# Nanobody Recognition of a Halobacterial Cupin

The target is a cupin from Halobacteria.

Target sequence: MGYDTVAKTDPESVIDEEWGGMWFLKDELGTEELGISVLELEPDGKGLEHDETDSGQEEVYYVVAGTVDIELDDADETVTLGTDDAIRLDAGETRQIHNRSDERAKLVLVGAPL

Starting nanobody, numbered sequentially along the chain: QVQLVETGGGLVQPGGSLRLSCTASGFTLKFYDMRWVRQAPGKGLEWLSGIEGKDGATTYADSVKGRFTISRDNAKNTLYLQMNSLQPDDTAVYFCAADPAGLYMVFRSDDDGEYWGQGTQVTVSS

A model of the two together, with the target as the first chain:
């Protein structure tokens, strides 16, 4: 029987935080089956356009606070997610997240399998 | 603001060595893919070496393999290029550059996450 804990701020953000932050929790928690991360974006912030083909992971984005747009290149569509909304993304789905709102957004991202 | 500043260039005789430094501010260097690129007089840009942010894996162009060594000091947020056995055709302006490495890196809407220094001159001459 065992457990591990982490605060978001225990790992360093992978960027200096003018436009947001990204905190990976997997290593601190020692998870074996899934990855979990916190992503925050300032207004006018965006992520990279990408997919998860190399990892093979299904991902879920869950919005904890704020509103974001998810651009889906293959479908030529944009999905708007508000607080408590989620999206599931196949590994091959090309996506790009934007915060086009006037408030900082916060999301939890989960990917599996590792 | 994001900035890369190269130092350590100068005049050196053939066969000599120099160490270039590139100090990053406004971002944490270890989470970016970093590279050295040079531009000789009247030539295009030539990629020389890279170091991956994730695992520190290094790669080199054949033209410099064995003579140049890329490294980083994460505590100082600084990238290095050790250049040995320099020859006149190594004369160039040397730039460091950063590329987004992580899938979840975040930028302003008008920023593509690619950053360049201003360059440092290396001249190899008798």
């Amino acid at each position: 029987m065992g457990y591990d804990t982490v605060a978001k701020t225990d790992p360093e953000s992978v960027i200096d935080e003018e436009w947001g932050g990204m905190w990976f929790l997997k290593d601190e928690l020692g998870t074996e089956e899934l990855g979990i991360s916190v992503l925050e974006l300032e207004p006018d912030g965006k992520g990279l356009e990408h997919d998860e083909t190399d990892s093979g992971q299904e991902e879920v984005y869950y919005v904890v606070a704020g509103t974001v747009d998810i651009e889906l290149d293959d479908a030529d569509e944009t999905v708007t997610l508000g607080t408590d909304d989620a999206i599931r993304l196949d590994a091959g789905e090309t996506r790009q997240i934007h915060n086009r709102s006037d408030e900082r957004a916060k999301l939890v991202l989960v990917g599996a399998p590792l | 603001q994001v900035q890369l500043v190269e130092t350590g260039g100068g005049l050196v005789q053939p066969g000599g060595s120099l160490r270039l430094s590139c100090t990053a501010s406004g971002f944490t260097l270890k989470f970016y893919d970093m590279r050295w690129v040079r531009q000789a007089p009247g030539k295009g840009l030539e990629w020389l070496s890279g170091i991956e942010g994730k695992d520190g894996a290094t790669t080199y162009a054949d033209s410099v393999k064995g003579r140049f060594t890329i490294s980083r000091d994460n505590a100082k947020n600084t990238l290095y290029l050790q250049m040995n056995s320099l020859q006149p055709d190594d004369t160039a302006v040397y730039f460091c550059a950063a590329d987004p490495a992580g899938l979840y890196m975040v930028f302003r809407s008008d920023d593509d996450g690619e950053y360049w220094g201003q360059g440092t001159q290396v001249t190899v001459s008798s």

Every structure and binding outcome described here comes from computational prediction rather than measurement.

## 1. Arg108Asn

The starting nanobody, the first template, has no reliable pose on the target, so Arg108 in its CDR3 has no assignable contacts. With asparagine there, it is predicted to bind more weakly. The candidate's placement is also uncertain, leaving the loss unexplained.

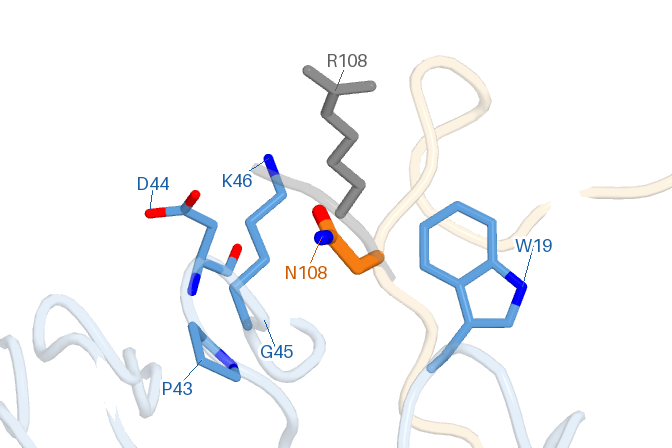
Arg108Asn, with the old side chain in gray, the new one in orange, and target residues including Trp19, Asp44 and Lys46 in blue. Throughout, dashed lines are the polar contacts of just the one model drawn; the text goes by what most predictions agree on, which may be fewer bonds.

## 2. Phe27Glu and Thr28Arg

These mutations put opposite charges at adjacent CDR1 positions whose partners are unknown. Predicted binding is weaker. No dependable pose emerges, and neither mutation can be blamed individually.

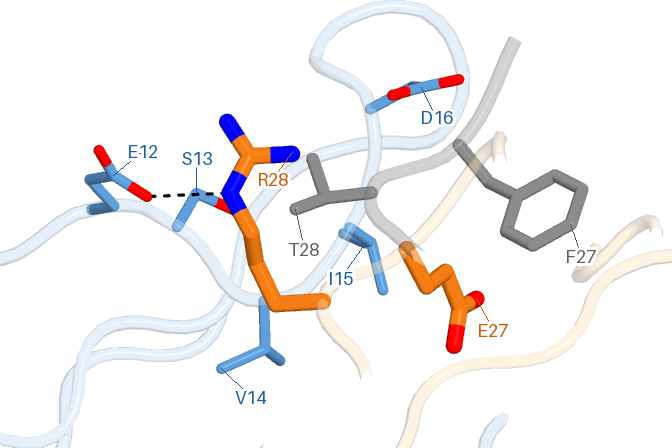
Phe27Glu and Thr28Arg, with the target stretch from Glu12 to Asp16.

## 3. Tyr104Arg and Phe107Trp

Two aromatic CDR3 residues without defined contacts change, one to a cation and the other to a larger ring system. The pair is expected to hurt, so the starting design remains the template. The modelled complex is too uncertain to supply a reason.

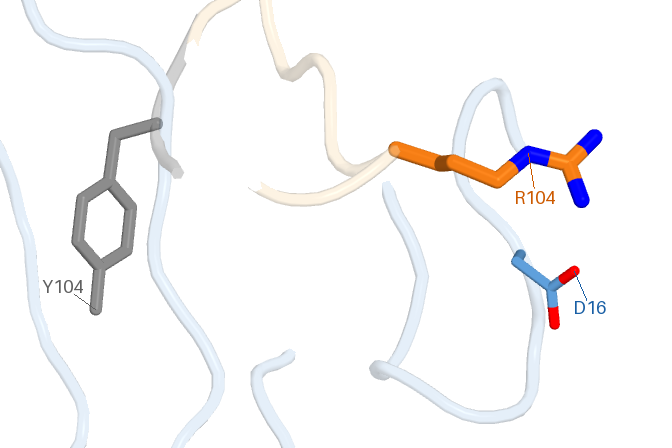
Tyr104Arg and target Asp16, with the old binder laid onto the new pose.

## 4. Lys54Thr and Leu103Lys

This candidate removes a lysine from CDR2 and introduces one in CDR3, at positions with no established partners. It is predicted to bind far more tightly and becomes the template, carrying both mutations forward.

A credible pose now appears. Lys103 lies against target His50 and forms a salt bridge with target Glu52, while Thr54 makes no consistent contact. Lysine suits this acidic loop, offering a hydrocarbon stem for packing and a positive tip. It is the likelier source of the gain, although the two mutations are not tested separately.

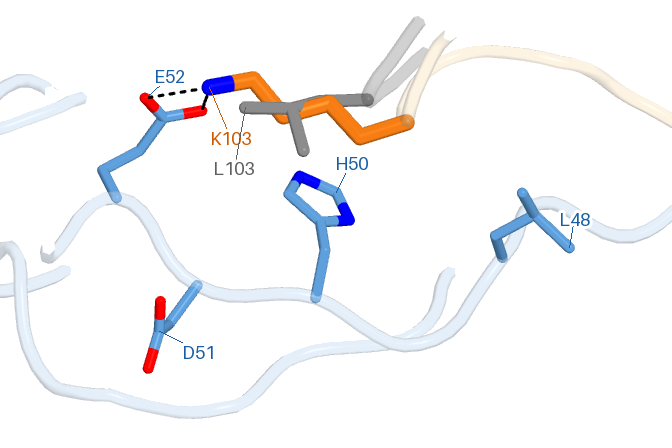
Leu103Lys, with target Leu48, His50, Asp51 and Glu52.

## 5. Arg108Met

In the new template, Arg108 of CDR3 rests against target Trp19. Methionine in its place is predicted to be very harmful, and the nanobody can no longer be placed reliably. Arginine's flat, charged guanidinium group pairs well with aromatic rings, an attraction that a neutral, flexible side chain probably cannot replace.

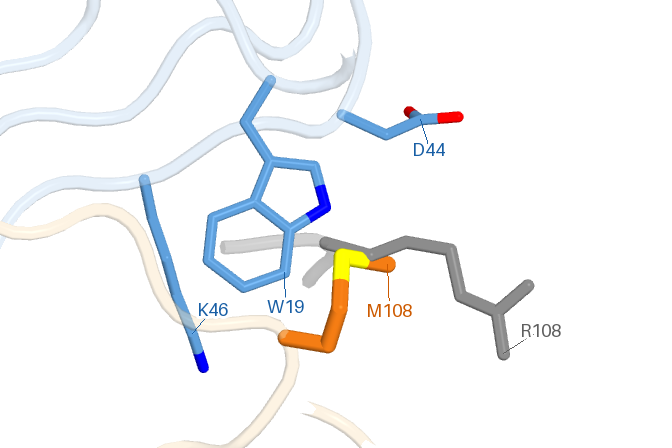
Arg108Met, with target Trp19, Asp44 and Lys46.

## 6. Tyr104Gln

Tyr104 in CDR3 packs against target Met22 and Phe24 and hydrogen-bonds to target Glu52 and Glu59. With glutamine here, predicted binding is much weaker, and the pose becomes uncertain. Glutamine can still form hydrogen bonds, so the missing feature is plausibly the broad ring that covers the two hydrophobic residues.

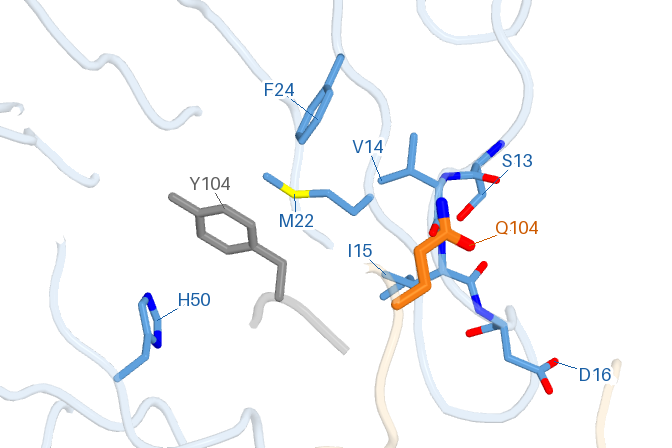
Tyr104Gln, with the variant laid onto the earlier design's pose and target residues including Met22, Phe24 and His50.

## 7. Gly102Ser

Serine replaces Gly102, a CDR3 residue that only grazes target Leu48. The mutation is expected to help and joins the template.

Ser102 itself just brushes target Ile15 and Leu48. Elsewhere, binder Lys103 gains a hydrogen bond to the backbone of target Asp51, while binder Lys30 loses a salt bridge with target Glu12. The benefit may be indirect: serine is less flexible than glycine and could steady the loop beside Lys103.

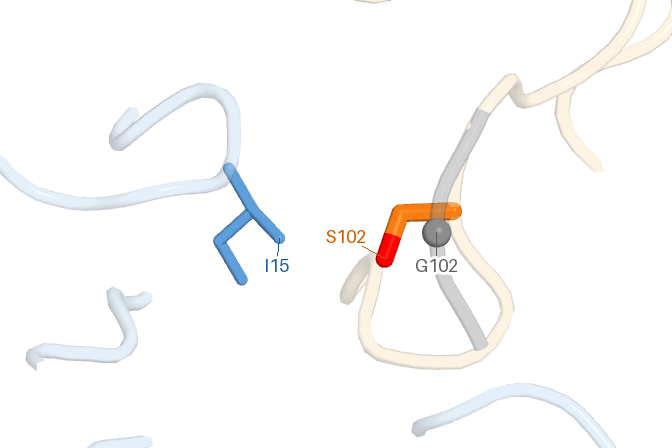
Gly102Ser, with target Ile15.

## 8. Pro100Arg

Pro100 in CDR3 sits against target Leu48. The arginine candidate is predicted to bind far more weakly, and no trustworthy pose remains. Proline provides both a compact nonpolar surface and a constrained backbone, and a long, charged residue probably sacrifices both advantages.

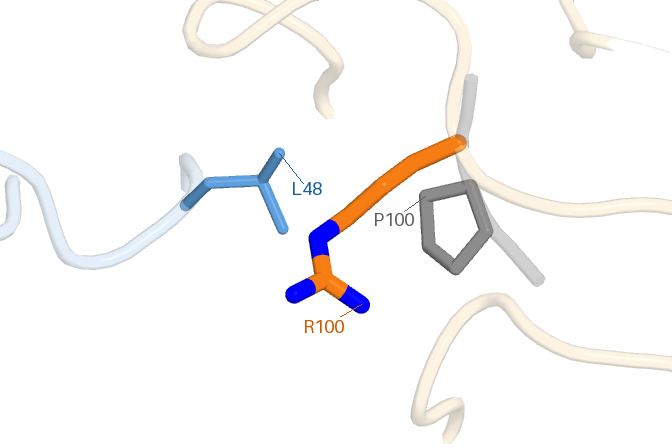
Pro100Arg, with target Leu48.

## 9. Ser102Val and Ser109Tyr

Two CDR3 serines change together. Ser102 lightly touches target Ile15 and Leu48. Ser109 pairs backbone to backbone with target Asp44, makes another hydrogen bond to that residue, and has a backbone hydrogen bond with target Lys46.

The combination is expected to hurt badly, and the model loses its defined pose. Tyrosine may be too bulky for the polar arrangement at Asp44, or branched valine may distort the loop; their effects cannot be separated.

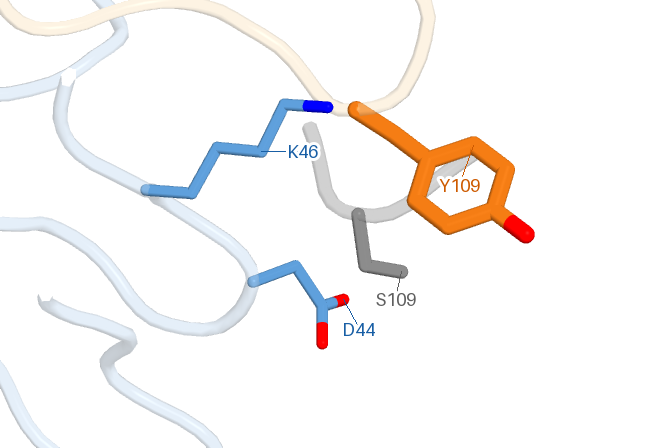
Ser109Tyr, with target Asp44 and Lys46.

## 10. Tyr104Phe

This mutation removes the hydroxyl from Tyr104, which in the current template contacts target Met22 and Phe24 and hydrogen-bonds to target Glu52. It is predicted to be harmless but brings no clear gain, so the template keeps tyrosine.

Phenylalanine preserves the packing without the hydrogen bond. Set beside the glutamine candidate, this suggests that the ring matters much more than the hydroxyl.

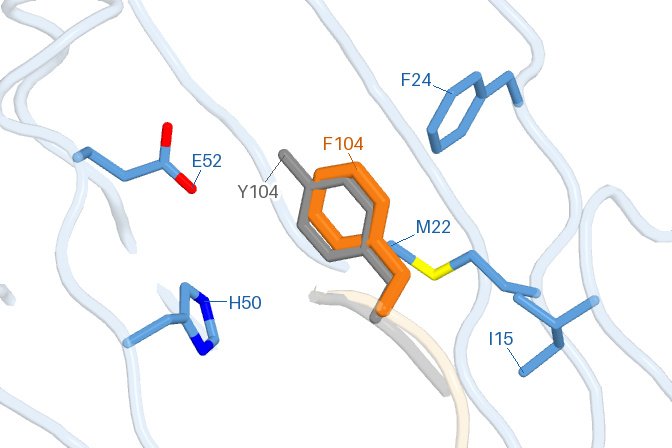
Tyr104Phe, with target residues including Met22, Phe24 and Glu52.

## 11. Val106Tyr

Val106 in CDR3 nestles among target Ile15, Trp19, Leu41, Gly45 and Lys46. Enlarging it to tyrosine makes predicted binding weaker. The ring still meets Ile15, Leu41 and Lys46 and reaches target Gly47, but loses Trp19 and Gly45. This site seems better shaped for a small, branched hydrophobic group.

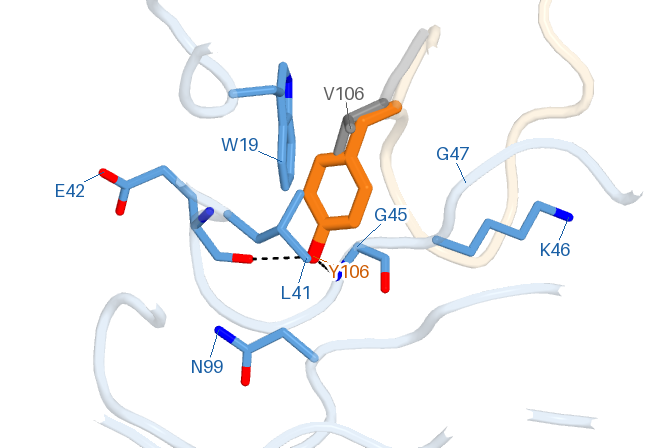
Val106Tyr, with target residues including Trp19, Leu41, Gly45, Lys46 and Gly47.

## 12. Thr28Asn

Thr28 in CDR1 makes only glancing contact with target Asp16. Predicted binding is essentially unchanged with asparagine, and the template stays as it is. Asn28 touches Asp16 just as lightly, consistent with a peripheral position that accepts either small polar residue.

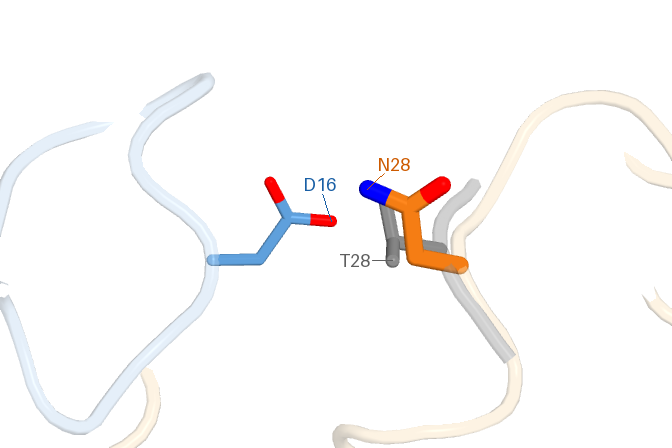
Thr28Asn, with target Asp16.

## 13. Phe107Val

Phe107 in CDR3 leans on target Leu48 and shares a main-chain hydrogen bond with target Lys46. With valine there, the nanobody is predicted to bind more tightly, and this candidate becomes the template.

Val107 keeps the hydrogen bond but gives up the packing, while binder Met105 gains contact with target Asp16 and Leu48. Removing the large ring may let the methionine settle more closely onto the target.

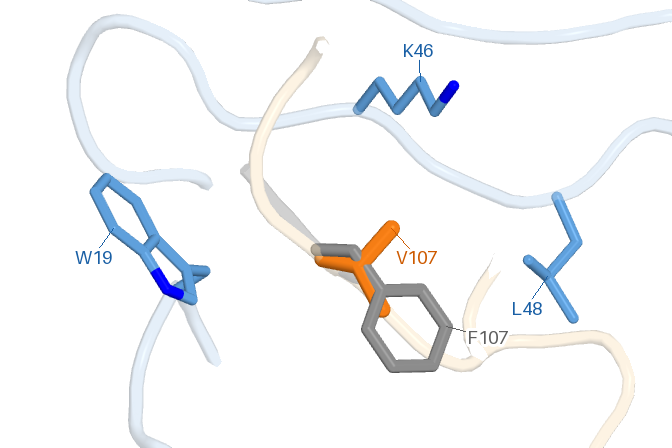
Phe107Val, with target Trp19, Lys46 and Leu48.

## 14. Met105His and Asp111Gln

In CDR3, Met105 lies across target Ile15, Asp16 and Leu48 and pairs with the Leu48 backbone, while Asp111 has a backbone hydrogen bond with target Lys46. Mutating both is predicted to be harmful.

The backbone bonds survive, but His105 lacks the Asp16 contact, and binder Lys103 loses its bond to target Asp51. Binder Tyr104 gains packing with target His50 and Leu109 and a hydrogen bond to target Glu59, apparently without compensating. Histidine may fit less well than pliable methionine, though the lost charge at position 111 could also matter.

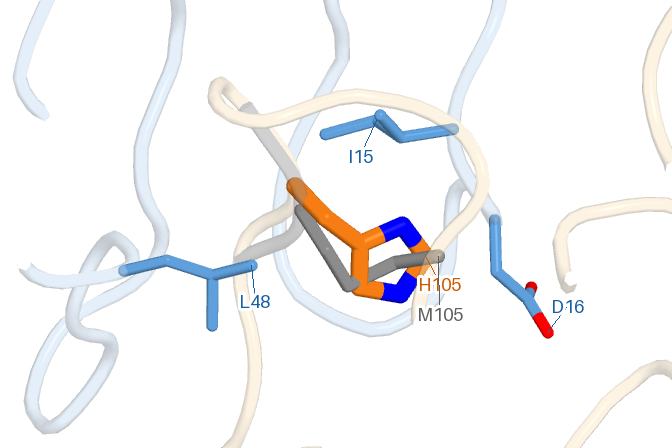
Met105His, with target Ile15, Asp16 and Leu48.

## 15. Phe31Gly

Phe31 in CDR1 covers the target loop residues Val14, Ile15 and Asp16. When glycine replaces it, predicted binding is far weaker.

Gly31 has no lasting contact with the target. In CDR3, Lys103 also loses its bond to target Asp51, and Met105 its contact with target Asp16. The ring thus appears both to cover the target loop and to support the placement of CDR3.

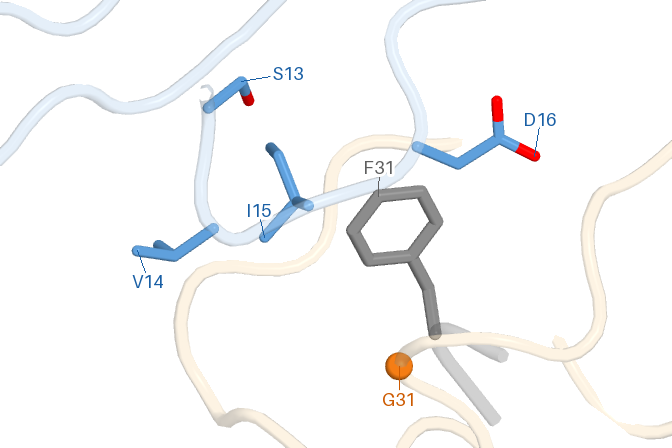
Phe31Gly, with target Ser13, Val14, Ile15 and Asp16.

## 16. Phe31Ile

The same phenylalanine, spanning target Val14 to Asp16, now becomes isoleucine. This mutation is expected to hurt, though less than glycine does.

Ile31 retains Ile15 and Asp16 but misses Val14. The same Lys103 and Met105 contacts disappear, as does the packing of binder Val106 against target Lys46. An aliphatic side chain seems to replace only part of the ring's surface.

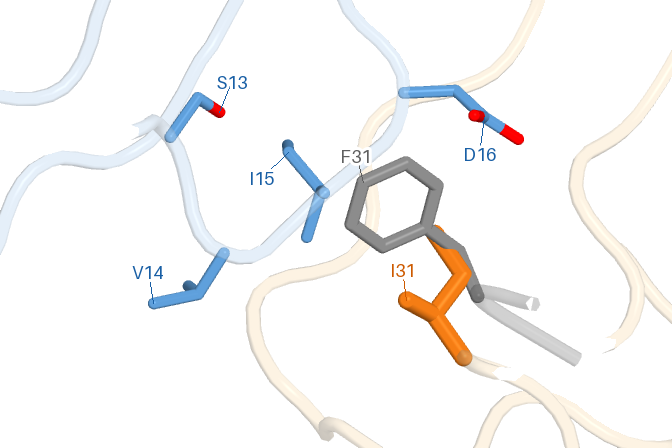
Phe31Ile, with target Ser13, Val14, Ile15 and Asp16.

## 17. Ser109Arg

Ser109 in CDR3 packs against target Asp44, hydrogen-bonds to it, and has a backbone bond with target Lys46. The arginine candidate is predicted to bind more weakly.

Arg109 keeps the packing and backbone bonds, exchanging serine's additional hydrogen bond to Asp44 for a salt bridge. Complementary charge is evidently not enough here. A small polar residue probably fits better, which would also accord with the candidate containing Ser109Tyr.

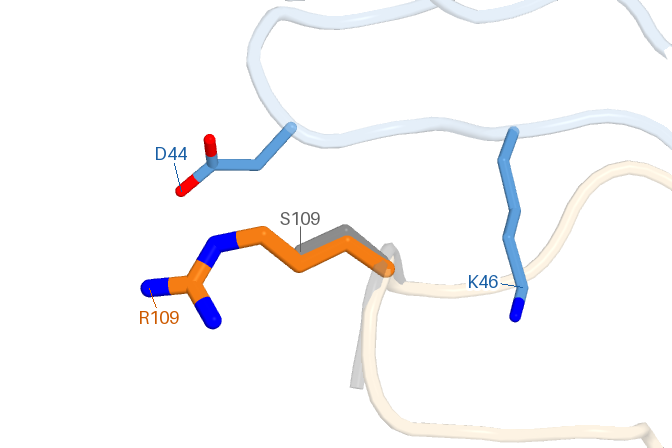
Ser109Arg, with target Asp44 and Lys46.

## The resulting design

Candidate 13 is the best overall, carrying Lys54Thr, Gly102Ser, Leu103Lys and Phe107Val. It is predicted to bind far more tightly than the starting nanobody, and its interface is modelled with moderate confidence.

Final sequence: QVQLVETGGGLVQPGGSLRLSCTASGFTLKFYDMRWVRQAPGKGLEWLSGIEGTDGATTYADSVKGRFTISRDNAKNTLYLQMNSLQPDDTAVYFCAADPASKYMVVRSDDDGEYWGQGTQVTVSS

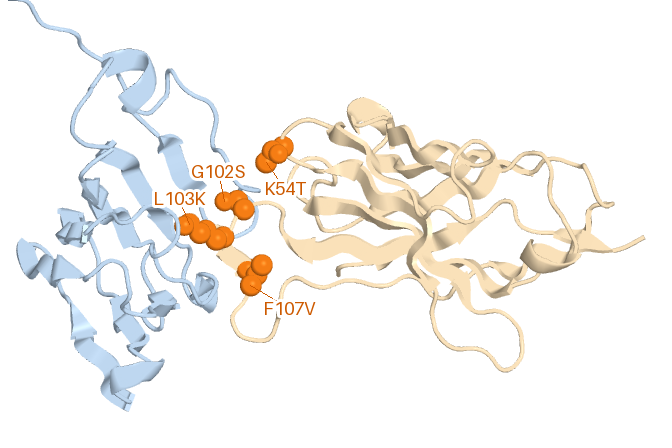
The final complex, with the target in pale blue, the binder in pale orange, and side chains that differ from the start as orange spheres.

## What this target wants from a binder

The predictions favor an interface carried mainly by CDR3, whose main chain at positions 105, 107 and 109 pairs with target Leu48, Lys46 and Asp44. Around that frame, they favor aromatic rings at binder position 31, over target Val14 to Asp16, and at 104, over target Met22 and Phe24, where tyrosine and phenylalanine serve about equally. Positive side chains appear to suit position 108, against target Trp19, and position 103, beside target Glu52, although the evidence for Lys103 comes from a paired mutation.

Elsewhere in the binder, compact residues fare best: proline at 100, serine at 102 and 109, and valine at 106 and 107, probably with flexible methionine at 105. The predictions argue against removing the ring at 31 or 104, neutralizing Arg108, or adding bulk at 100, 106 or 109, even when the larger residue offers a new salt bridge.